# Editing a minibinder against a Bacteroidales DNA repair methyltransferase

The starting design is a 73-residue minibinder that rests its second and third helices, along with neighbouring loops, against methylated-DNA--[protein]-cysteine S-methyltransferase from Bacteroidales. All structures and changes in binding described here come from computation, not experiment.

Target sequence: MTYIHLNSCSFRIERMAPEEYKDGGRNLVIRYRYTSGEFGEMLLAHTGKGICYAAFDDDRKQAIGELQAIFPNATYREETGEGKEECASGPIPLHVKGTDFQIQVWEELLKVPAGTLTTYSAIANHIGKPKACRAVGSAVGANPVSLFIPCHRVIRSTGEYGEYHWGSERKRKMIEWEK

Starting design: MSLIERLIALGEILRRHANRFARHPDYRRIARDVSEAVEKYENGDDDDDDEDSYNEEHIEYLVETLEEILDSA

On the binder's third helix, His58 and Tyr61 meet the target helix running from Arg134 to Ala142, while Glu68 and Ser72 lie by target Tyr21 and Lys97. An acidic binder loop reaches target Arg134 and Arg156. Binder Arg29, on the second helix, contacts target Gly141, and binder His24 and Pro25 rest against target Ile70. Each candidate is compared with its parent sequence, the best design up to that point.

## E68L

Binder Glu68 hydrogen-bonds to target Tyr21 and lies against Tyr21, Lys97 and Thr99. With leucine in its place, predicted binding is much stronger. Leu68 gives up the hydrogen bond but keeps these neighbours and adds target Gly98. It probably fills the patch without the cost of partly burying a charge that has no salt-bridge partner. This candidate becomes the parent sequence.

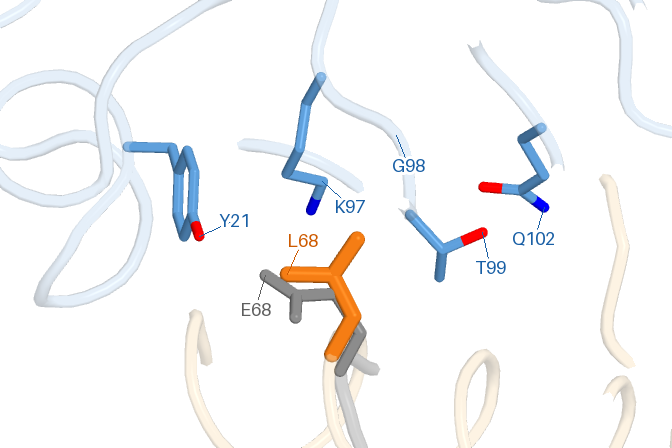
E68L is shown with the old side chain in gray, the new one in orange, and target Tyr21, Lys97, Gly98 and Thr99 in blue. Here and below, any dashes link polar atoms that lie close in one sampled model; the discussion ignores those that don't recur across predictions.

## Y61I

Binder Tyr61 nestles among target Phe101, Gln102, Ala135, Ser138 and Ala139, hydrogen-bonding to Gln102 and the backbone of Ser138 and Ala139. Isoleucine makes predicted binding weaker, and the edit is dropped. Ile61 reaches only target Phe101 and Ala135, which suggests that a shorter, purely nonpolar side chain cannot replace the ring and its hydroxyl.

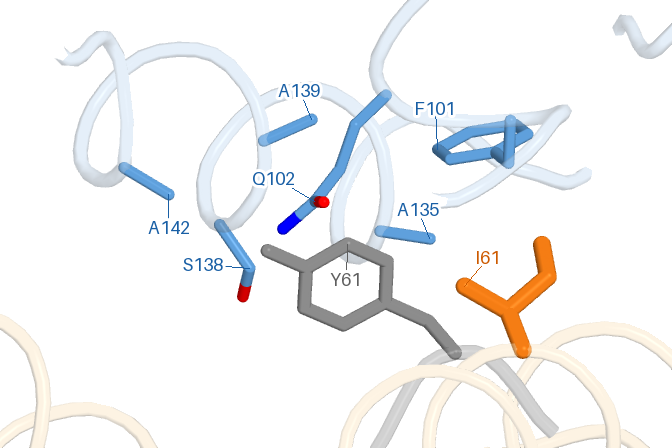
Y61I is shown among target Phe101, Gln102, Ala135, Ser138 and Ala139.

## D52I

Asp52, in the binder's acidic loop, forms a salt bridge with target Arg156. Predicted binding is weaker with isoleucine, so aspartate stays. Ile52 makes a backbone hydrogen bond to target Arg134, but the salt bridge disappears, as does the hydrogen bond from binder Tyr54 to Arg134. A negative charge appears to suit this arginine-bearing surface.

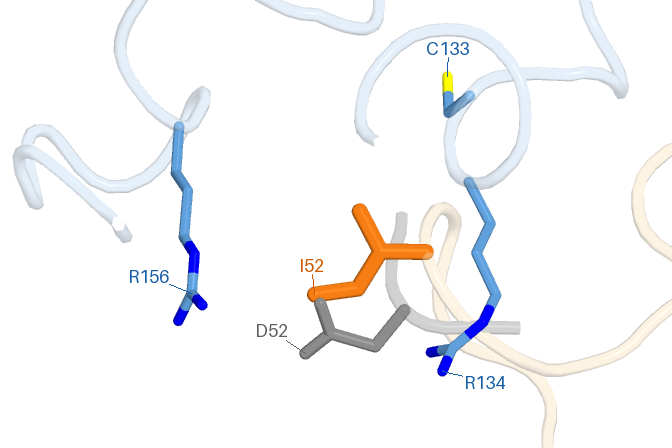
D52I appears beside target Cys133, Arg134 and Arg156.

## E57D

Glu57, on the binder's third helix, leans on target Lys131 and Ala132. Shortening it to aspartate leaves predicted binding about the same, and the parent sequence stands. Asp57 touches only Ala132, so the contact with Lys131 seems to contribute little.

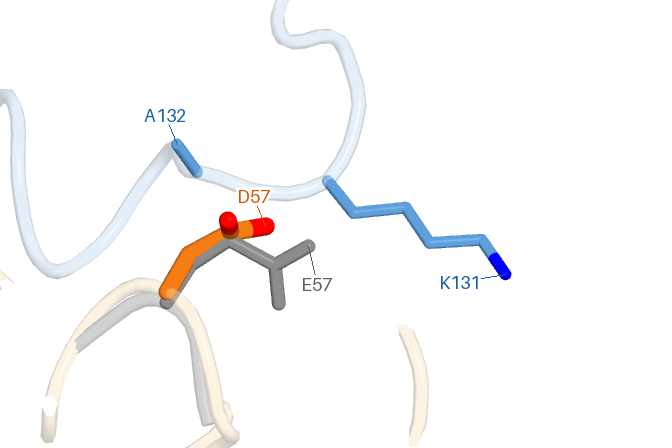
E57D is drawn with target Lys131 and Ala132.

## P25Y, R32I and S72M

Binder Pro25 rests on target Glu66 and Ile70, and binder Arg32 forms a salt bridge with target Glu163. Binder Ser72 touches target Tyr21 and hydrogen-bonds to Gly24 and Lys97. Together the edits make little difference to predicted binding and are not kept.

Tyr25 lies against target His165, while Ile32 and Met72 have no lasting partners. Binder Arg20 gains hydrogen bonds to the backbone of target Ala69 and Ile70, which may offset the losses.

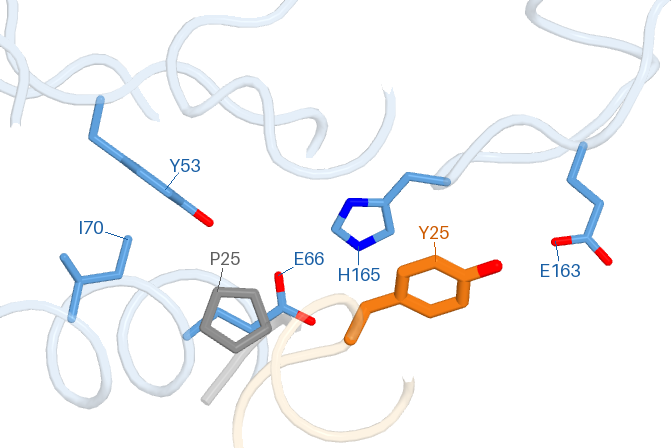
P25Y is shown with target Tyr53, Glu66, Ile70, Glu163 and His165.

## R29F, R32N and E51Q

On the binder's second helix, Arg29 hydrogen-bonds to target Gly141 and His165, and Arg32 pairs with target Glu163. Glu51, in the acidic loop, hydrogen-bonds to target Ser121 and Ser157 and touches Cys133. Predicted binding is essentially unchanged, and the candidate is set aside.

Phe29 settles against target Ser138 and Gly141, whereas Asn32 and Gln51 disengage. The lost polar contacts may be worth little, or a new salt bridge from binder Arg28 to target Glu66 may help compensate.

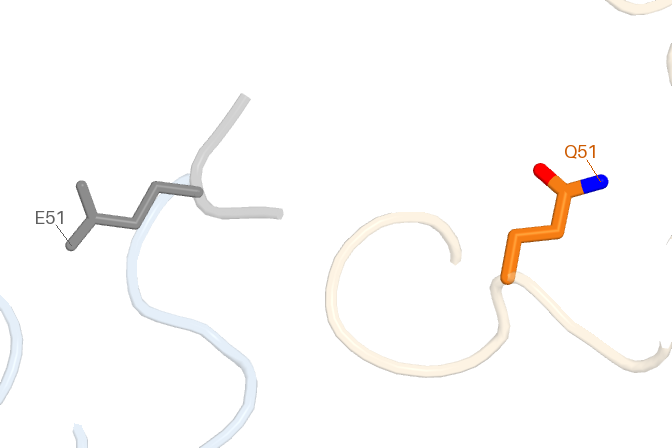
E51Q is shown with the old binder laid onto the new pose and no target residue close enough to draw.

## L68A

Binder Leu68 covers target Tyr21, Lys97, Gly98 and Thr99. Trimming it to alanine makes predicted binding much weaker, so leucine remains. Ala68 only grazes Lys97 and Thr99, and binder Tyr61 loses its hydrogen bond to target Ala139. A methyl group is probably too small to cover the patch and offers no polar interaction in exchange.

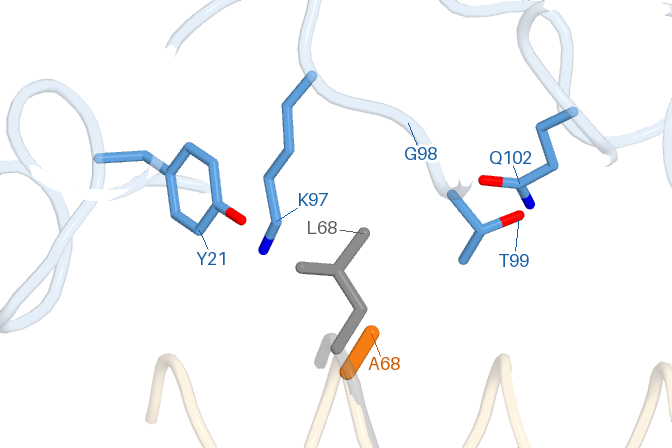
L68A appears with target Tyr21, Lys97, Gly98 and Thr99.

## Y54F

Tyr54, in the binder's acidic loop, lies against target Arg134 and hydrogen-bonds to it. Without the hydroxyl, predicted binding holds about level, and the edit is not adopted. Phe54 still lies against the arginine, suggesting that the hydrogen bond is dispensable.

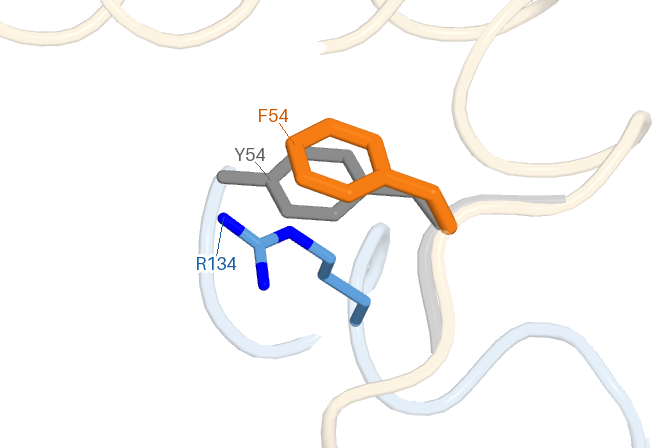
Y54F is shown next to target Arg134.

## R23G

Binder Arg23, in the loop after the first helix, touches target Gly65. Glycine gives similar predicted binding, leaving the parent sequence in place. Gly23 only brushes target Gly65, Glu66 and Ala69, so the arginine's contact is likely peripheral.

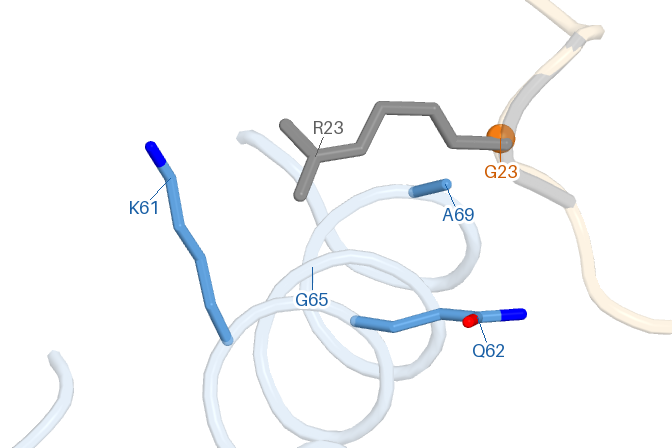
R23G is drawn with target Lys61, Gln62, Gly65 and Ala69.

## R23N, H58E and S72L

Binder Arg23 touches target Gly65, and binder Ser72 meets target Tyr21, Gly24 and Lys97. Binder His58 sits on target Arg134 and Ala135 and hydrogen-bonds to Ser138. No clear change in predicted binding follows, and none of the edits is retained.

Asn23 makes only glancing contact, and Leu72 makes none that persists. Glu58 lies against target Arg134 and hydrogen-bonds to its backbone. That arginine loses salt bridges to binder Asp33 and Glu36 but gains hydrogen bonds with the backbone of binder Glu51 and Ser53, plausibly an even trade.

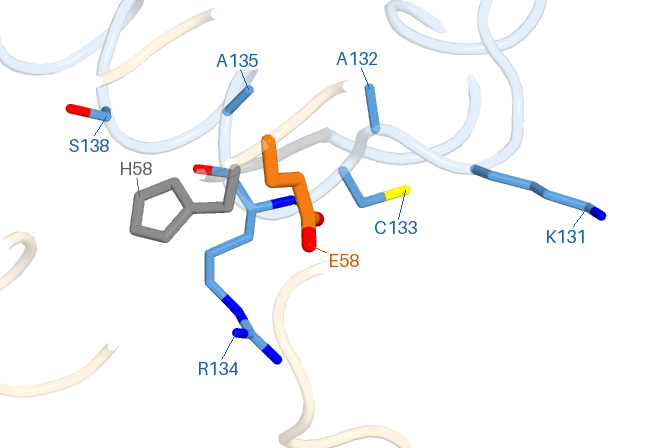
H58E is shown with target Lys131 through Ala135 and Ser138.

## D48L, H58M and L68D

Asp48, in the binder's acidic loop, grazes target Lys131. Binder His58 contacts target Arg134, Ala135 and Ser138, and binder Leu68 covers the patch around target Lys97. This candidate roughly matches the parent sequence in predicted binding and does not replace it.

Leu48 has no stable contact, and Met58 stays on target Arg134 and Ala135 without the hydrogen bond to Ser138. Asp68 touches target Thr99 and forms a salt bridge with Lys97. That charge pair may make up for the lost leucine packing, although the other edits could also compensate.

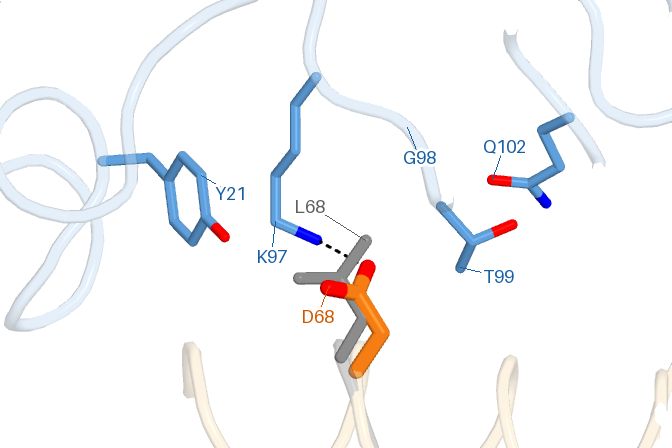
L68D is drawn beside target Tyr21, Lys97, Gly98 and Thr99.

## P25G, E36D and L68F

Binder Pro25 rests on target Glu66 and Ile70, and Glu36, on the binder's second helix, forms a salt bridge with target Arg134. Binder Leu68 contacts target Tyr21, Lys97, Gly98 and Thr99. Predicted binding comes out weaker, and the edits are discarded.

Phe68 keeps the same neighbours as leucine, but Gly25 scarcely reaches the target, and binder positions 33 and 36 both lose their salt bridges to Arg134. These losses, a more flexible loop or the bulkier ring could each be responsible.

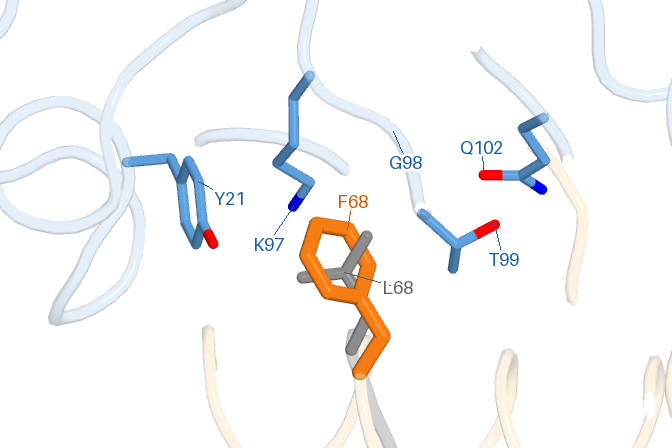
L68F is shown against target Tyr21, Lys97, Gly98 and Thr99.

## A73E

The binder's C-terminal Ala73 lightly touches target Asp23 and Gly24. Glutamate has no appreciable effect on predicted binding and is not carried forward. Binder Ser72 gains a backbone hydrogen bond with target Asp23, but Glu73 stays at the fringe, where its side chain probably matters little.

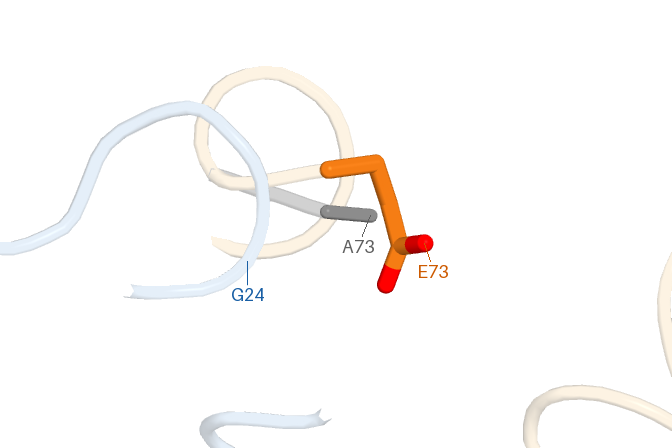
A73E appears near target Gly24.

## Y54D, E64T and L68S

Binder Tyr54 lies against and hydrogen-bonds to target Arg134. On the binder's third helix, Glu64 brushes target Thr99, and Leu68 covers the patch around target Lys97. Predicted binding remains comparable, so the parent sequence is kept.

Asp54 hydrogen-bonds to the backbone of target Arg134, and Thr64 stays marginal. Ser68 hydrogen-bonds to target Lys97 through both backbone and side chain. These bonds may explain why serine is tolerated where alanine is not, though the accompanying edits leave this uncertain.

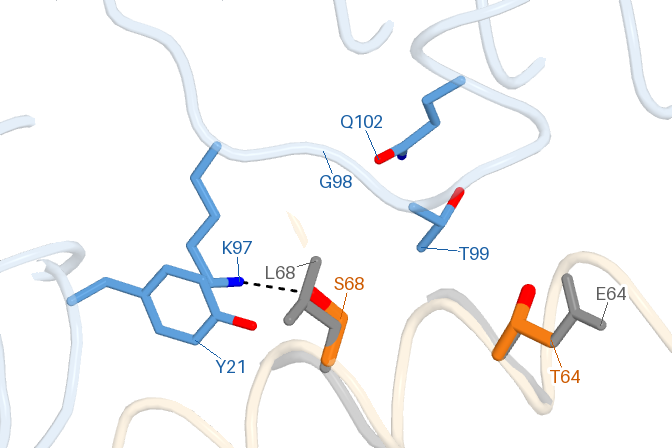
L68S and E64T are shown with target Tyr21, Lys97, Gly98, Thr99 and Gln102.

## Y61Q

Binder Tyr61 spans the target helices carrying Phe101 and Ala135, hydrogen-bonding to target Gln102, Ser138 and Ala139. Glutamine yields weaker predicted binding, and tyrosine is retained. Like isoleucine, Gln61 touches only target Phe101 and Ala135 and makes none of those hydrogen bonds. Polarity alone appears insufficient without the reach and rigid surface of the ring.

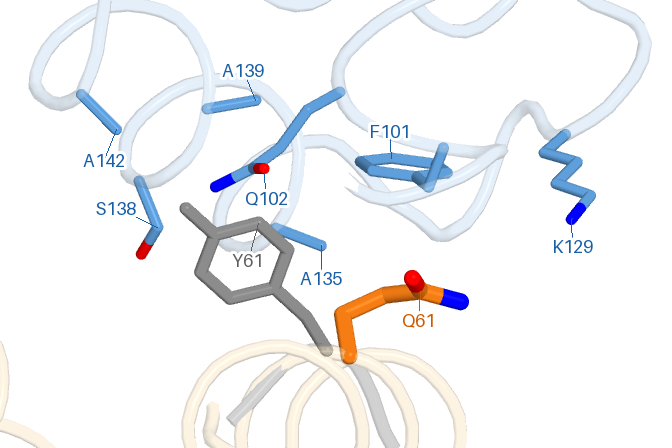
Y61Q is drawn among target Phe101, Gln102, Ala135, Ser138 and Ala139.

## R20K, H58M and L70F

Arg20 and Leu70, on the binder's first and third helices, have no lasting contact with the target. Binder His58 sits on target Arg134 and Ala135 and hydrogen-bonds to Ser138. Predicted binding is stronger, and the candidate becomes the parent sequence with all three edits.

Met58 keeps the packing without the hydrogen bond, while Lys20 and Phe70 remain off the interface. Binder Asp33 now hydrogen-bonds to target Ser138, and both it and binder Glu36 lose their salt bridges to Arg134. Binder Arg29 and Ser72 gain packing against target Ala142 and Lys97, respectively. Methionine may suit the nonpolar parts of its neighbours, or the other edits may act through the binder's fold, but the contacts do not single out a cause.

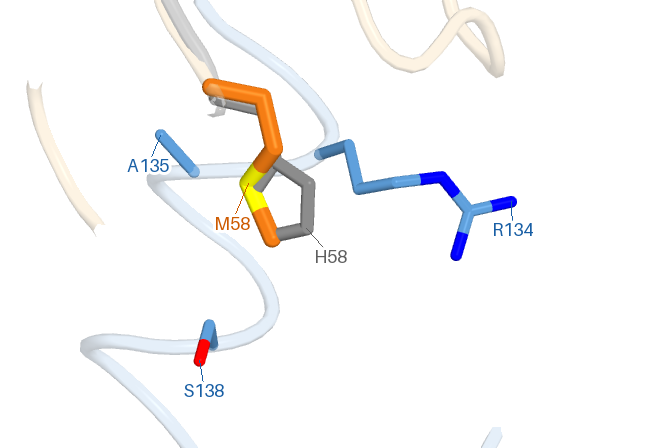
H58M is shown beside target Arg134, Ala135 and Ser138.

## S53A

Ser53, in the binder's acidic loop, only skims target Arg134. With alanine, predicted binding is about the same as for the new parent sequence, which is kept. Ala53 makes equally faint contact, so the hydroxyl seems unimportant.

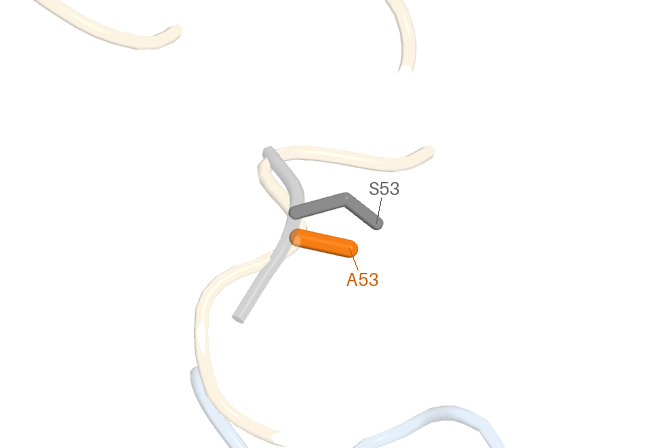
S53A is shown with no target residue near enough to draw.

## D48A, E57D and D71A

Binder Asp48, in the acidic loop, and Asp71, on the third helix, have no stable target partners, while binder Glu57 leans on target Lys131 and Ala132. Predicted binding hardly moves, and the edits are left out.

Ala48 stays free, Ala71 grazes target Lys22, and Asp57 again keeps only target Ala132. Binder Glu51 gains a salt bridge with target Arg156. These shifts appear either minor or mutually offsetting.

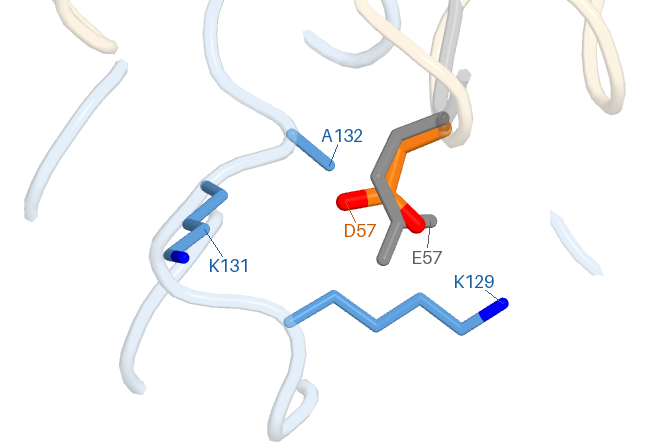
E57D appears with target Lys129, Lys131 and Ala132.

## The final design: R20K, H58M, E68L and L70F

The best design combines E68L with R20K, H58M and L70F. Its predicted binding is much stronger than that of the starting design, and its interface is modelled with confidence.

Final design: MSLIERLIALGEILRRHANKFARHPDYRRIARDVSEAVEKYENGDDDDDDEDSYNEEMIEYLVETLELIFDSA

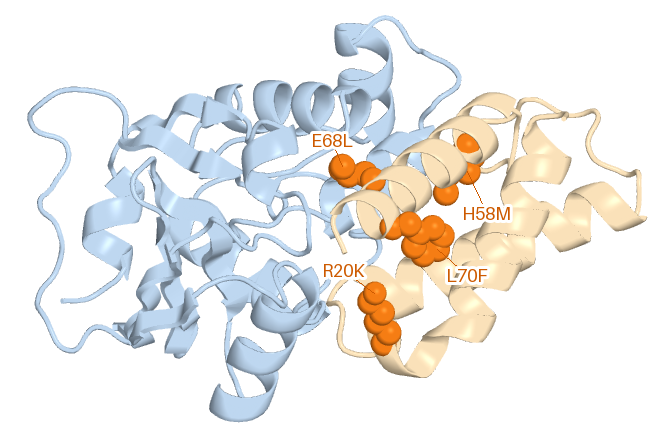
The final complex is shown with the target in pale blue, the binder in pale orange and the side chains that differ from the start as orange spheres.

## What the target wants from a binder

The clearest predicted preferences lie at binder positions 68, 61 and 52. At 68, the predictions favor leucine, which covers target Tyr21 and the Lys97 to Thr99 loop. Aspartate and serine, both of which bond to Lys97, are tolerated, but are tested only alongside other edits. At 61, tyrosine is favored, combining ring packing with hydrogen bonds to target Gln102 and the Ala139 backbone. At 52, the preference is for aspartate facing target Arg156.

Methionine at binder position 58, over target Arg134 and Ala135, is favored as part of a set with binder Lys20 and Phe70. Binder positions 23, 53, 54, 57 and 73 accept the substitutions tried with little predicted effect.

The predictions argue against alanine or glutamate at 68, isoleucine or glutamine at 61, isoleucine at 52, and the combination of P25G, E36D and L68F. Overall, they favor a third helix that packs closely through leucine and tyrosine, supported by an acidic loop that keeps its salt bridge to target Arg156.